# Reading the interface of a minibinder for an AraC effector-binding domain

The starting design is a helical minibinder of 78 residues that lays its first helix across its target, an AraC effector-binding domain-containing protein from Actinomycetes. All structures and binding outcomes here come from computation rather than measurement.

Target sequence: MTVESIEVRQRAPQPVVSVRATVPVAELTGAQGESLLALWDHLRRHDVRPAGPPFVRYHTFTETETDLETGIPVADAAVGEGRVAAGELPGGSAAVTWHIGPHDSLAKAYGRLETWLGEDDREPDGAAWEVYHWIDPTERPDPATWPDPSAWRTELVQPLK

Starting binder: SRDEFKFLLLLISWGMESLKSPGYFEKNVKAVYEIIKKVRPDLAEEFSKVKTEEELIKFLLKLSRKDRFKVAKAYLDR

Co-folded model of the target and the binder:
Amino acid sequence: MTVESIEVRQRAPQPVVSVRATVPVAELTGAQGESLLALWDHLRRHDVRPAGPPFVRYHTFTETETDLETGIPVADAAVGEGRVAAGELPGGSAAVTWHIGPHDSLAKAYGRLETWLGEDDREPDGAAWEVYHWIDPTERPDPATWPDPSAWRTELVQPLK
Amino acid sequence: SRDEFKFLLLLISWGMESLKSPGYFEKNVKAVYEIIKKVRPDLAEEFSKVKTEEELIKFLLKLSRKDRFKVAKAYLDR
Repeated sequence: MTVESIEVRQRAPQPVVSVRATVPVAELTGAQGESLLALWDHLRRHDVRPAGPPFVRYHTFTETETDLETGIPVADAAVGEGRVAAGELPGGSAAVTWHIGPHDSLAKAYGRLETWLGEDDREPDGAAWEVYHWIDPTERPDPATWPDPSAWRTELVQPLK
Repeated sequence: SRDEFKFLLLLISWGMESLKSPGYFEKNVKAVYEIIKKVRPDLAEEFSKVKTEEELIKFLLKLSRKDRFKVAKAYLDR
């Protein structure tokens, strides 16, 4: 059952490579695509194996821009180059839930997380991130080859205090 | 705020679906058009001229914050 339950998991810190910048909303689609390509090229040039699908983290936001991090988990701490930085996703306790299908309803999944946090006075510890389980980080990014959005599986991870 | 994030996510989501296929952009624009007809009927004809993702985003950003959040809420409540 991949629908909508919220589970608390313990996670190890996860090394990543990522591109992070404040991006106006009008440029977000292009920026994410360019970031995925830069990350794939970086892993290829450095012979680094990804440890999981790409993720996105919205560190701060308004309705017009966001501090956007697009990244790929890696097995071991990696070297940064240019706009690709080495970093880490936090370990510890995290709430995890899934969204199956198109993203034009993804805000509902974030809404369920928010409601869940409030019900038991649980405290977030930094921004959540989205993991795209249909994007193969070993392949050059080509959105035309993605499955139909009805089959997209998106994991939301919310670190907890 | 919650409203800011909902609006941001909606724009990101439409962009992501449009990368997959132009048909998803057309579907999403039609849904927004029905909402514009209810929220700002005086702007419906101008909205009908939107053809690209960039034009959609620019249109929505010209709305007041209150109207942008109404559009996002109405879309999510569909």

Along helix 1, the binder's Phe5, Leu8, Leu9, Ile12 and Met16 meet a largely hydrophobic surface that includes the target's Tyr58, Phe61, Tyr110 and several tryptophans. Helices 2, 4 and 5 and the tail add further contacts, including salt bridges to the target's Glu63 and Asp104.

Each variant is compared with the baseline, the best design so far. Its swaps carry forward only if predicted binding improves.

## K6I/L11F

In helix 1, the binder's Lys6 grazes the target's Ala107, and Leu11 rests on the target's Val25. Would weaker binding be expected with isoleucine and phenylalanine in their places?

Result: Yes, weaker binding is predicted. Ile6 packs against Ala107 and Phe11 stays on Val25, but the binder's Phe7 leaves the target's Glu63. The added bulk may disturb neighbouring side chains.

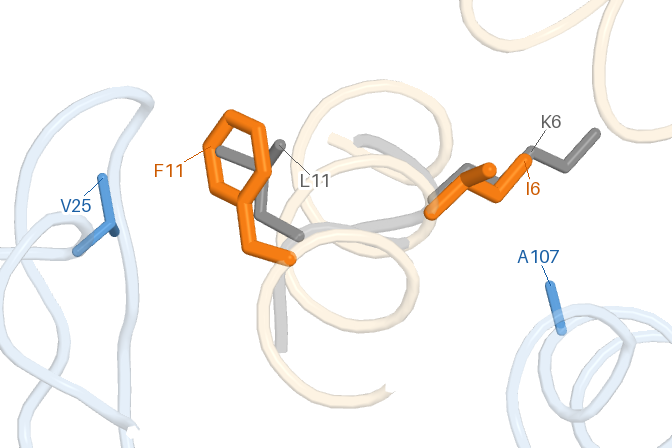
K6I and L11F near the target's Ala107 and Val25, with old side chains gray, new ones orange and target residues blue. Throughout, dashed lines are the polar contacts of just the one model drawn; the text goes by what most predictions agree on, which may be fewer bonds.

## F7M/R65N

Two binder residues share the target's Glu63: Phe7 in helix 1 leans on it, and Arg65 in helix 5 forms a salt bridge. How is F7M/R65N expected to bind compared with the baseline?

Result: It is predicted to bind far more weakly. Met7 finds no lasting contact, and Asn65 hardly reaches Glu63. A short, neutral amide probably cannot replace arginine's charge, though losing the ring may also matter.

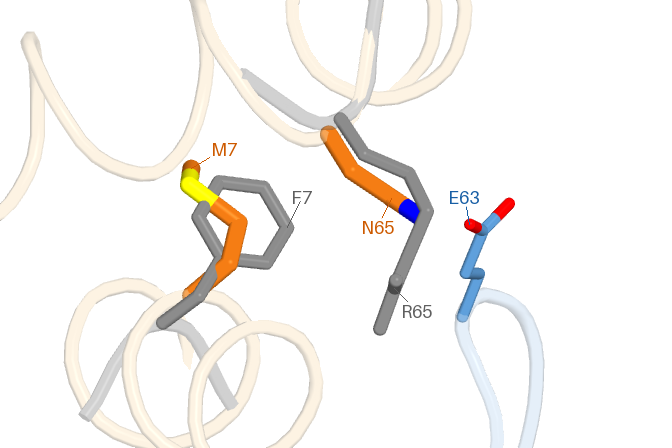
F7M and R65N beside the target's Glu63, with the old binder laid onto the new pose.

## R2K/E53F

The binder's Arg2, in helix 1, pairs with the target's Glu114, while Glu53 in helix 4 hydrogen-bonds to the target's Thr29. Which better describes R2K/E53F as computed: a stronger binder than the baseline, or a weaker one?

Result: A stronger binder, as modelled, and it becomes the baseline. Lys2 keeps the salt bridge and also packs against Glu114, whereas Phe53 only brushes Thr29. The lysine's fit may help, but these contacts do not settle which swap is responsible.

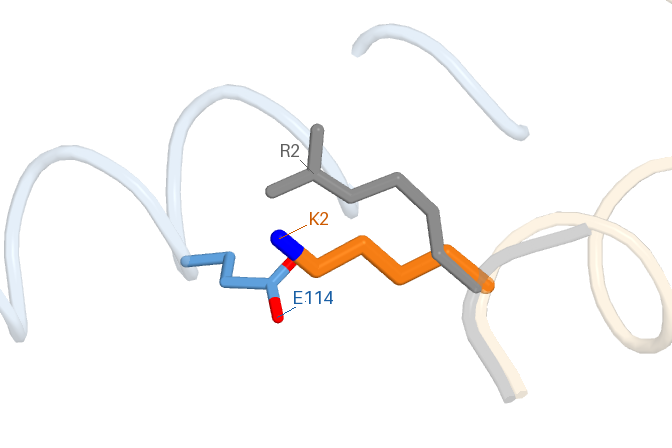
R2K beside the target's Glu114.

## S13A/G15L

Midway along helix 1, the binder's Ser13 touches the target's His103 and hydrogen-bonds to its backbone, and Gly15 scarcely meets the target's Thr29. Might alanine and leucine here be expected to bind more poorly?

Result: No; this variant is predicted to bind better, and both swaps join the baseline. Ala13 sits against the target's His103 and Asp104, and Leu15 covers its Leu28 and Thr29, although the binder's Leu8 and Leu19 give up some packing. Leucine plausibly fills empty space, and both new residues favor a helix more than the old ones do.

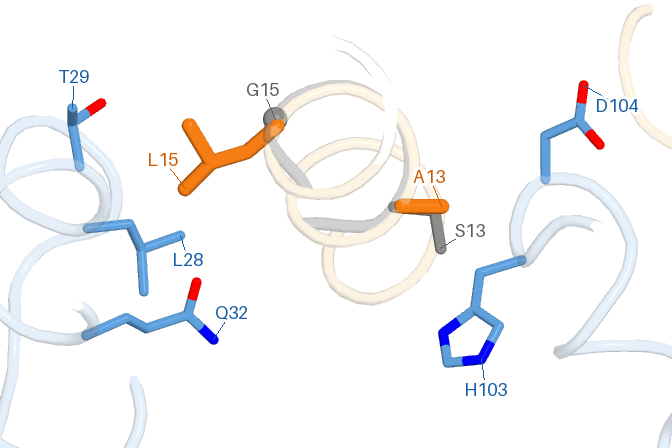
S13A and G15L among the target's Leu28, Thr29, Gln32, His103 and Asp104.

## Y24W/R78N

The binder's Tyr24, in helix 2, hydrogen-bonds to the target's Asp148 and lies on its Pro149. The terminal Arg78 pairs with the target's Asp104. Would Y24W/R78N be expected to bind less well?

Result: Yes, much weaker binding is predicted. No reliable pose emerges, so the new contacts are unknown. Tryptophan lacks the hydroxyl and asparagine the charge that seem to suit these aspartates.

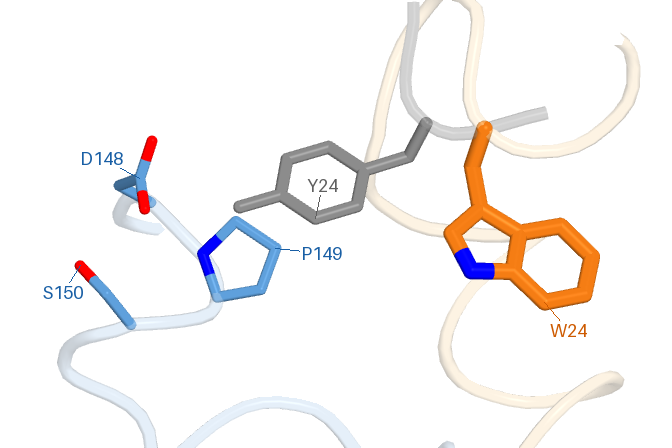
Y24W near the target's Asp148, Pro149 and Ser150.

## K20F/L61A

Late in helix 1, the binder's Lys20 hydrogen-bonds to the target's backbone at Ala144 and Trp146 and lies along Trp146 and Pro149. Leu61, in helix 4, covers the target's Val25. How does K20F/L61A compare with the baseline?

Result: Its computed binding is far weaker. Phe20 meets the target's Pro149 and Trp152, but its ring cannot donate those hydrogen bonds, and Ala61 falls short of Val25. Either loss could explain the drop.

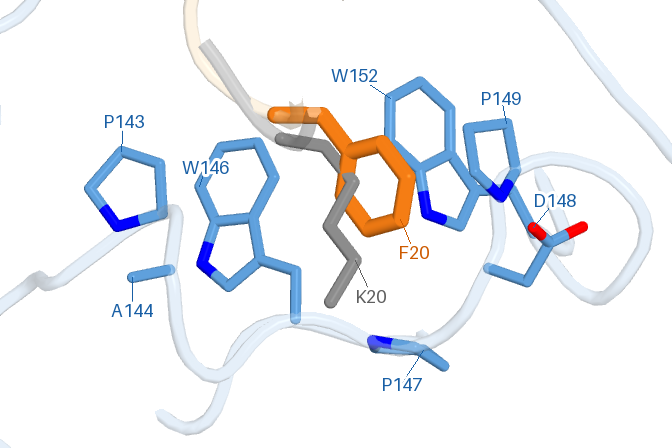
K20F beside the target's loop from Pro143 to Pro149, and Trp152.

## Y24N/N28I

Both swaps lie in helix 2, where the binder's Tyr24 holds the target's Asp148 and Pro149, and Asn28 skims the target's Asp104. Is Y24N/N28I modelled as a stronger binder or a weaker one?

Result: A weaker one, by prediction. Asn24 loses the bond to Asp148 and hardly reaches Pro149, while Ile28 has no stable partner. The binder's Tyr75 also loses its hydrogen bond to Asp104. Asparagine is probably too short to do tyrosine's job.

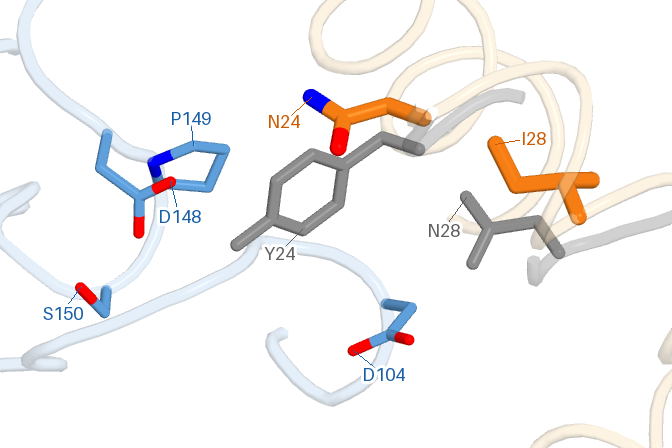
Y24N and N28I with the target's Asp104, Asp148, Pro149 and Ser150.

## E4L/E17M

Two glutamates of helix 1 sit near like charges. The binder's Glu4 touches the target's Thr62 and Glu63, while Glu17 hydrogen-bonds to the target's backbone at His103 and Asp104 and contacts its Trp152. Might uncharged leucine and methionine be expected to bind more poorly?

Result: Yes, far poorer binding is expected. Both still pack against the target, but the backbone bonds vanish, and the binder's Phe7, Leu8 and Leu11 lose contacts. These losses apparently outweigh any relief from repulsion.

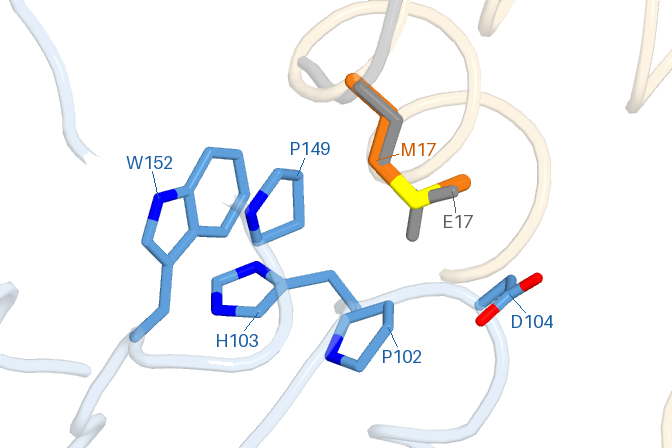
E17M among the target's Pro102, His103, Asp104 and Trp152.

## F5Q/L76Y

The binder's Phe5, in helix 1, nestles among the target's Tyr58, Phe61 and Tyr110. Leu76, in helix 5, touches the target's Ala107 and makes a backbone hydrogen bond with its Lys108. Would weaker binding be expected from F5Q/L76Y?

Result: Yes, a large loss is predicted. Gln5 holds nothing steadily, and Tyr76 rests on Ala107 and Lys108 without the hydrogen bond. Removing a ring from an aromatic cluster is a likely cost, though it is not tested alone.

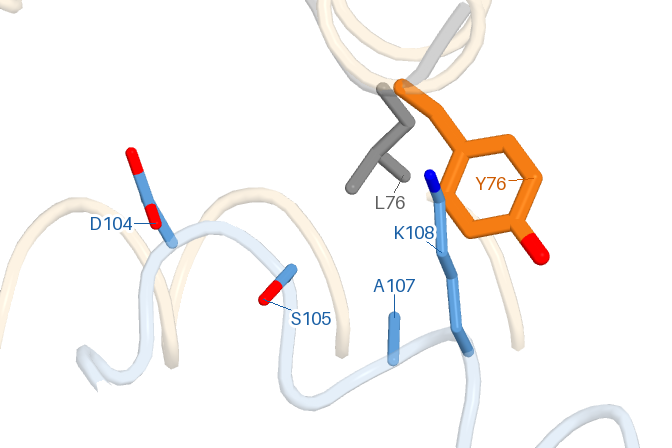
L76Y near the target's Asp104, Ser105, Ala107 and Lys108.

## K20V/F69G

The binder's Lys20 bonds to the target's backbone at Ala144 and Trp146, and Phe69 in helix 5 leans on the target's Glu63. How does predicted binding compare with valine and glycine in their places?

Result: It is modelled as weaker than the baseline's. Val20 packs against the target's Trp146, Pro149 and Trp152 without hydrogen-bonding, and Gly69 loses touch with Glu63. Hydrophobic contact seemingly fails to make up for the missing amine and ring.

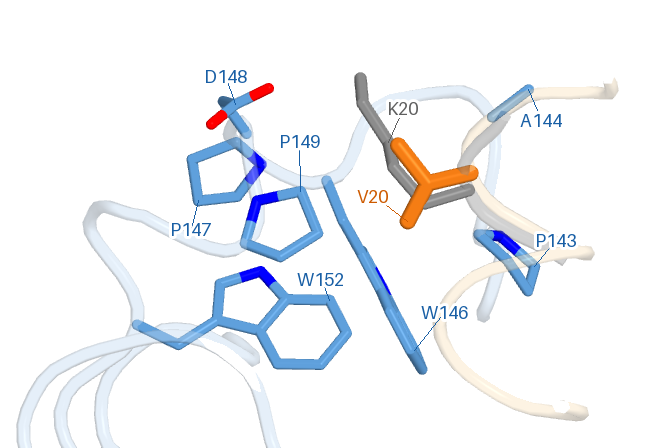
K20V beside the target's Ala144, Trp146, Pro149 and Trp152.

## R65H/R78N

The binder's Arg65 in helix 5 and Arg78 in the tail form salt bridges with the target's Glu63 and Asp104, respectively. Which better describes the computed binding of R65H/R78N: stronger than the baseline's, or weaker?

Result: Far weaker, according to the prediction, with no trustworthy placement on the target. Histidine is mostly neutral and asparagine uncharged, so both acidic sites probably lose a counter-charge.

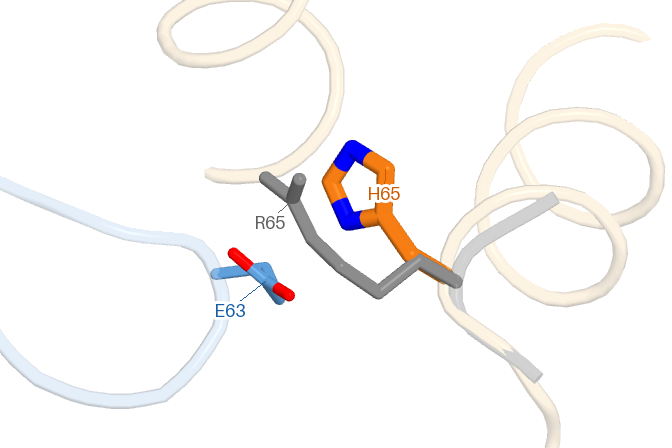
R65H beside the target's Glu63, with the variant laid onto the earlier design's pose.

## L9F/L19F

In helix 1, the binder's Leu9 fits among the target's Tyr58, Ala107 and Tyr110, and Leu19 touches the target's Pro143. Might phenylalanine at both positions be expected to bind more poorly?

Result: Yes, much poorer binding is expected, and the pose is too uncertain to assign contacts. A rigid ring may overfill the space around position 9, although position 19 could contribute.

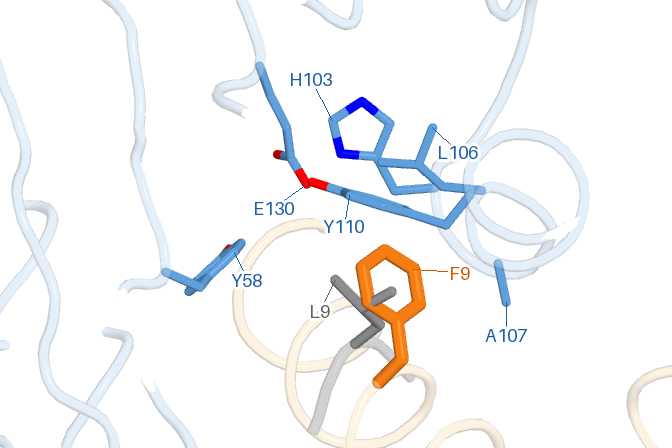
L9F among the target's Tyr58, His103, Ala107 and Tyr110.

## E17G/K20S

From helix 1, the binder's Glu17 and Lys20 hydrogen-bond to the backbones of the target loops carrying His103 and Trp146. Would weaker binding be expected with glycine and serine there?

Result: Yes, far weaker binding is predicted. Ser20 touches only the target's Trp152, which Gly17 merely grazes, and the binder's Tyr24 and Arg78 lose their polar links too. The short replacements probably cannot span the gap, and glycine may loosen the helix.

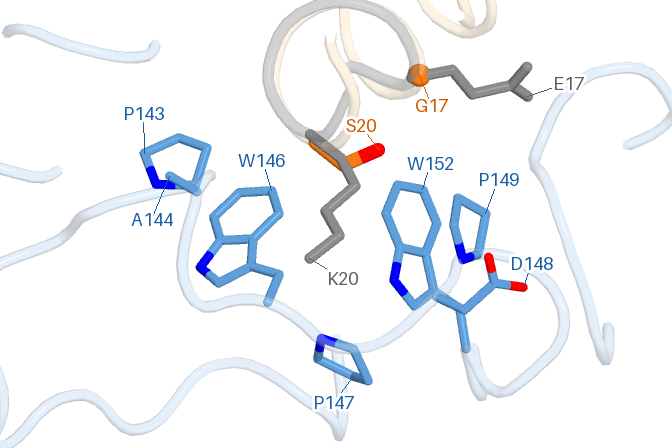
E17G and K20S with the target's Ala144, Trp146, Pro149 and Trp152.

## E4S/L8G

Early in helix 1, the binder's Glu4 lies against the target's Thr62 and Glu63, and Leu8 against the target's Phe61 and Thr66. How is E4S/L8G predicted to bind relative to the baseline?

Result: It is computed to bind much more weakly. Ser4 keeps only Thr62, and Gly8 makes faint contact with Phe61. Any benefit of removing a like charge is probably swamped by lost packing and a more flexible helix.

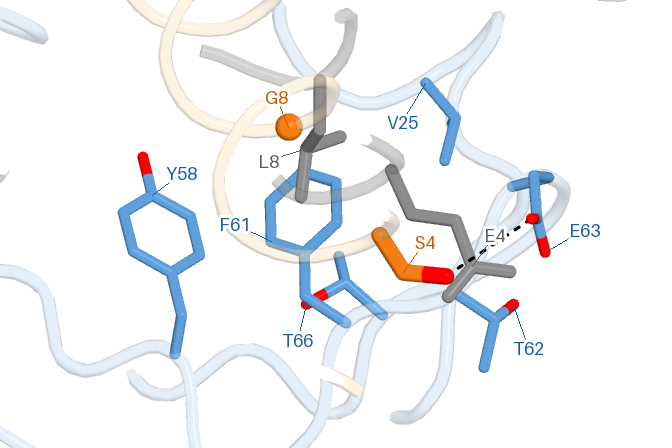
E4S and L8G near the target's Phe61, Thr62, Glu63 and Thr66.

## I12Y/L76W

The binder's Ile12, central in helix 1, presses on the target's Leu28 and Tyr58, while Leu76 in helix 5 meets the target's Ala107 and Lys108. Are tyrosine and tryptophan expected to make a stronger binder or a weaker one?

Result: A far weaker one is predicted, without a dependable pose. The large rings may keep the binder from seating, but no contacts are available to confirm this.

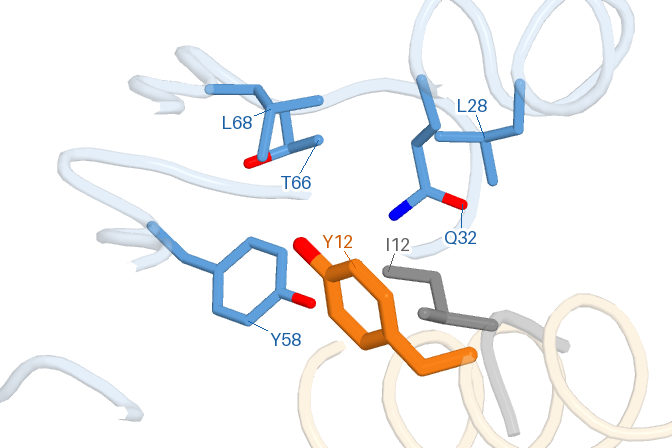
I12Y near the target's Leu28, Gln32 and Tyr58, with the variant laid onto the earlier design's pose.

## F7Y/L19V

Toward opposite ends of helix 1, the binder's Phe7 and Leu19 rest on the target's Glu63 and Pro143, respectively. Might F7Y/L19V be expected to bind more poorly?

Result: Yes, far poorer binding is expected. Tyr7 has no persistent contact, and Val19 trades Pro143 for the target's Thr29. The binder's Lys2 loses its salt bridge and Phe5 leaves the target's Tyr58, suggesting that these modest swaps shift the helix.

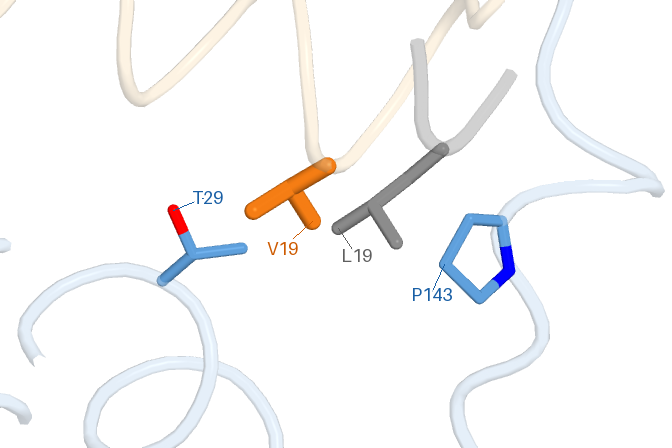
L19V with the target's Thr29 and Pro143.

## L10R/L61Y

The binder's Leu10 in helix 1 touches the target's Asp104, and Leu61 in helix 4 covers the target's Val25. Would a variant with arginine and tyrosine here be expected to bind less well?

Result: Yes, much weaker binding is predicted, and the binder cannot be placed with confidence. Arginine could in principle pair with Asp104, but it may crowd a site the binder already occupies, and tyrosine may fit Val25 poorly.

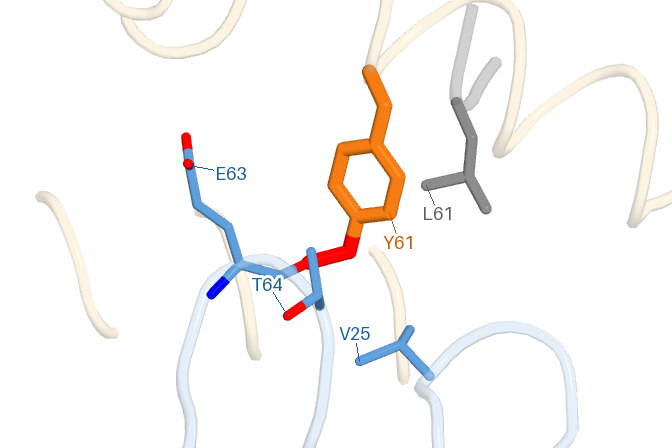
L61Y near the target's Val25, Glu63 and Thr64.

## What this target wants from a binder

The best design overall carries R2K/S13A/G15L/E53F. It is predicted to bind better than the start, with a confidently modelled interface.

Final binder: SKDEFKFLLLLIAWLMESLKSPGYFEKNVKAVYEIIKKVRPDLAEEFSKVKTFEELIKFLLKLSRKDRFKVAKAYLDR

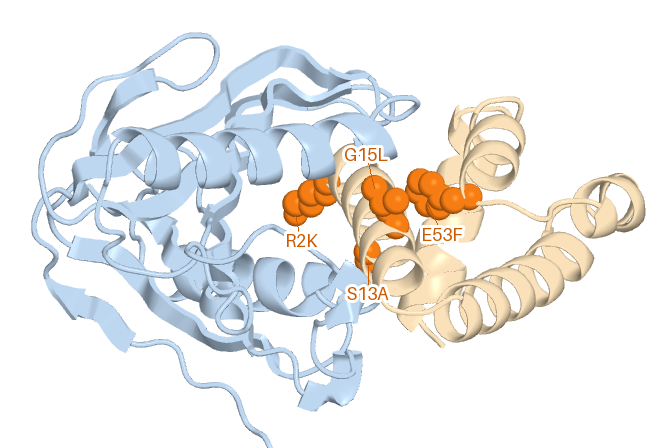
The final complex, with the target pale blue, the binder pale orange and side chains that differ from the start as orange spheres.

The predictions favor a closely fitted hydrophobic face on binder helix 1: an aromatic ring at position 5, medium aliphatic side chains at 8, 9, 12 and 19, and alanine at 13 together with leucine at 15. The binder's Met16, never varied, lies among the target's tryptophans, and its Leu61 extends the packing to the target's Val25.

Around that face, they favor polar side chains with reach. The binder's Glu17 and Lys20 bond to loop backbones, and its Tyr24 to the target's Asp148. Positive charges at binder positions 2, 65 and 78 meet the target's Glu114, Glu63 and Asp104.

They disfavor replacing well-packed aliphatic residues with large rings, cutting contact residues down to glycine, and giving up backbone hydrogen bonds or salt bridges, even to remove a like charge. Because every variant combines two swaps, each preference for a single position remains an inference.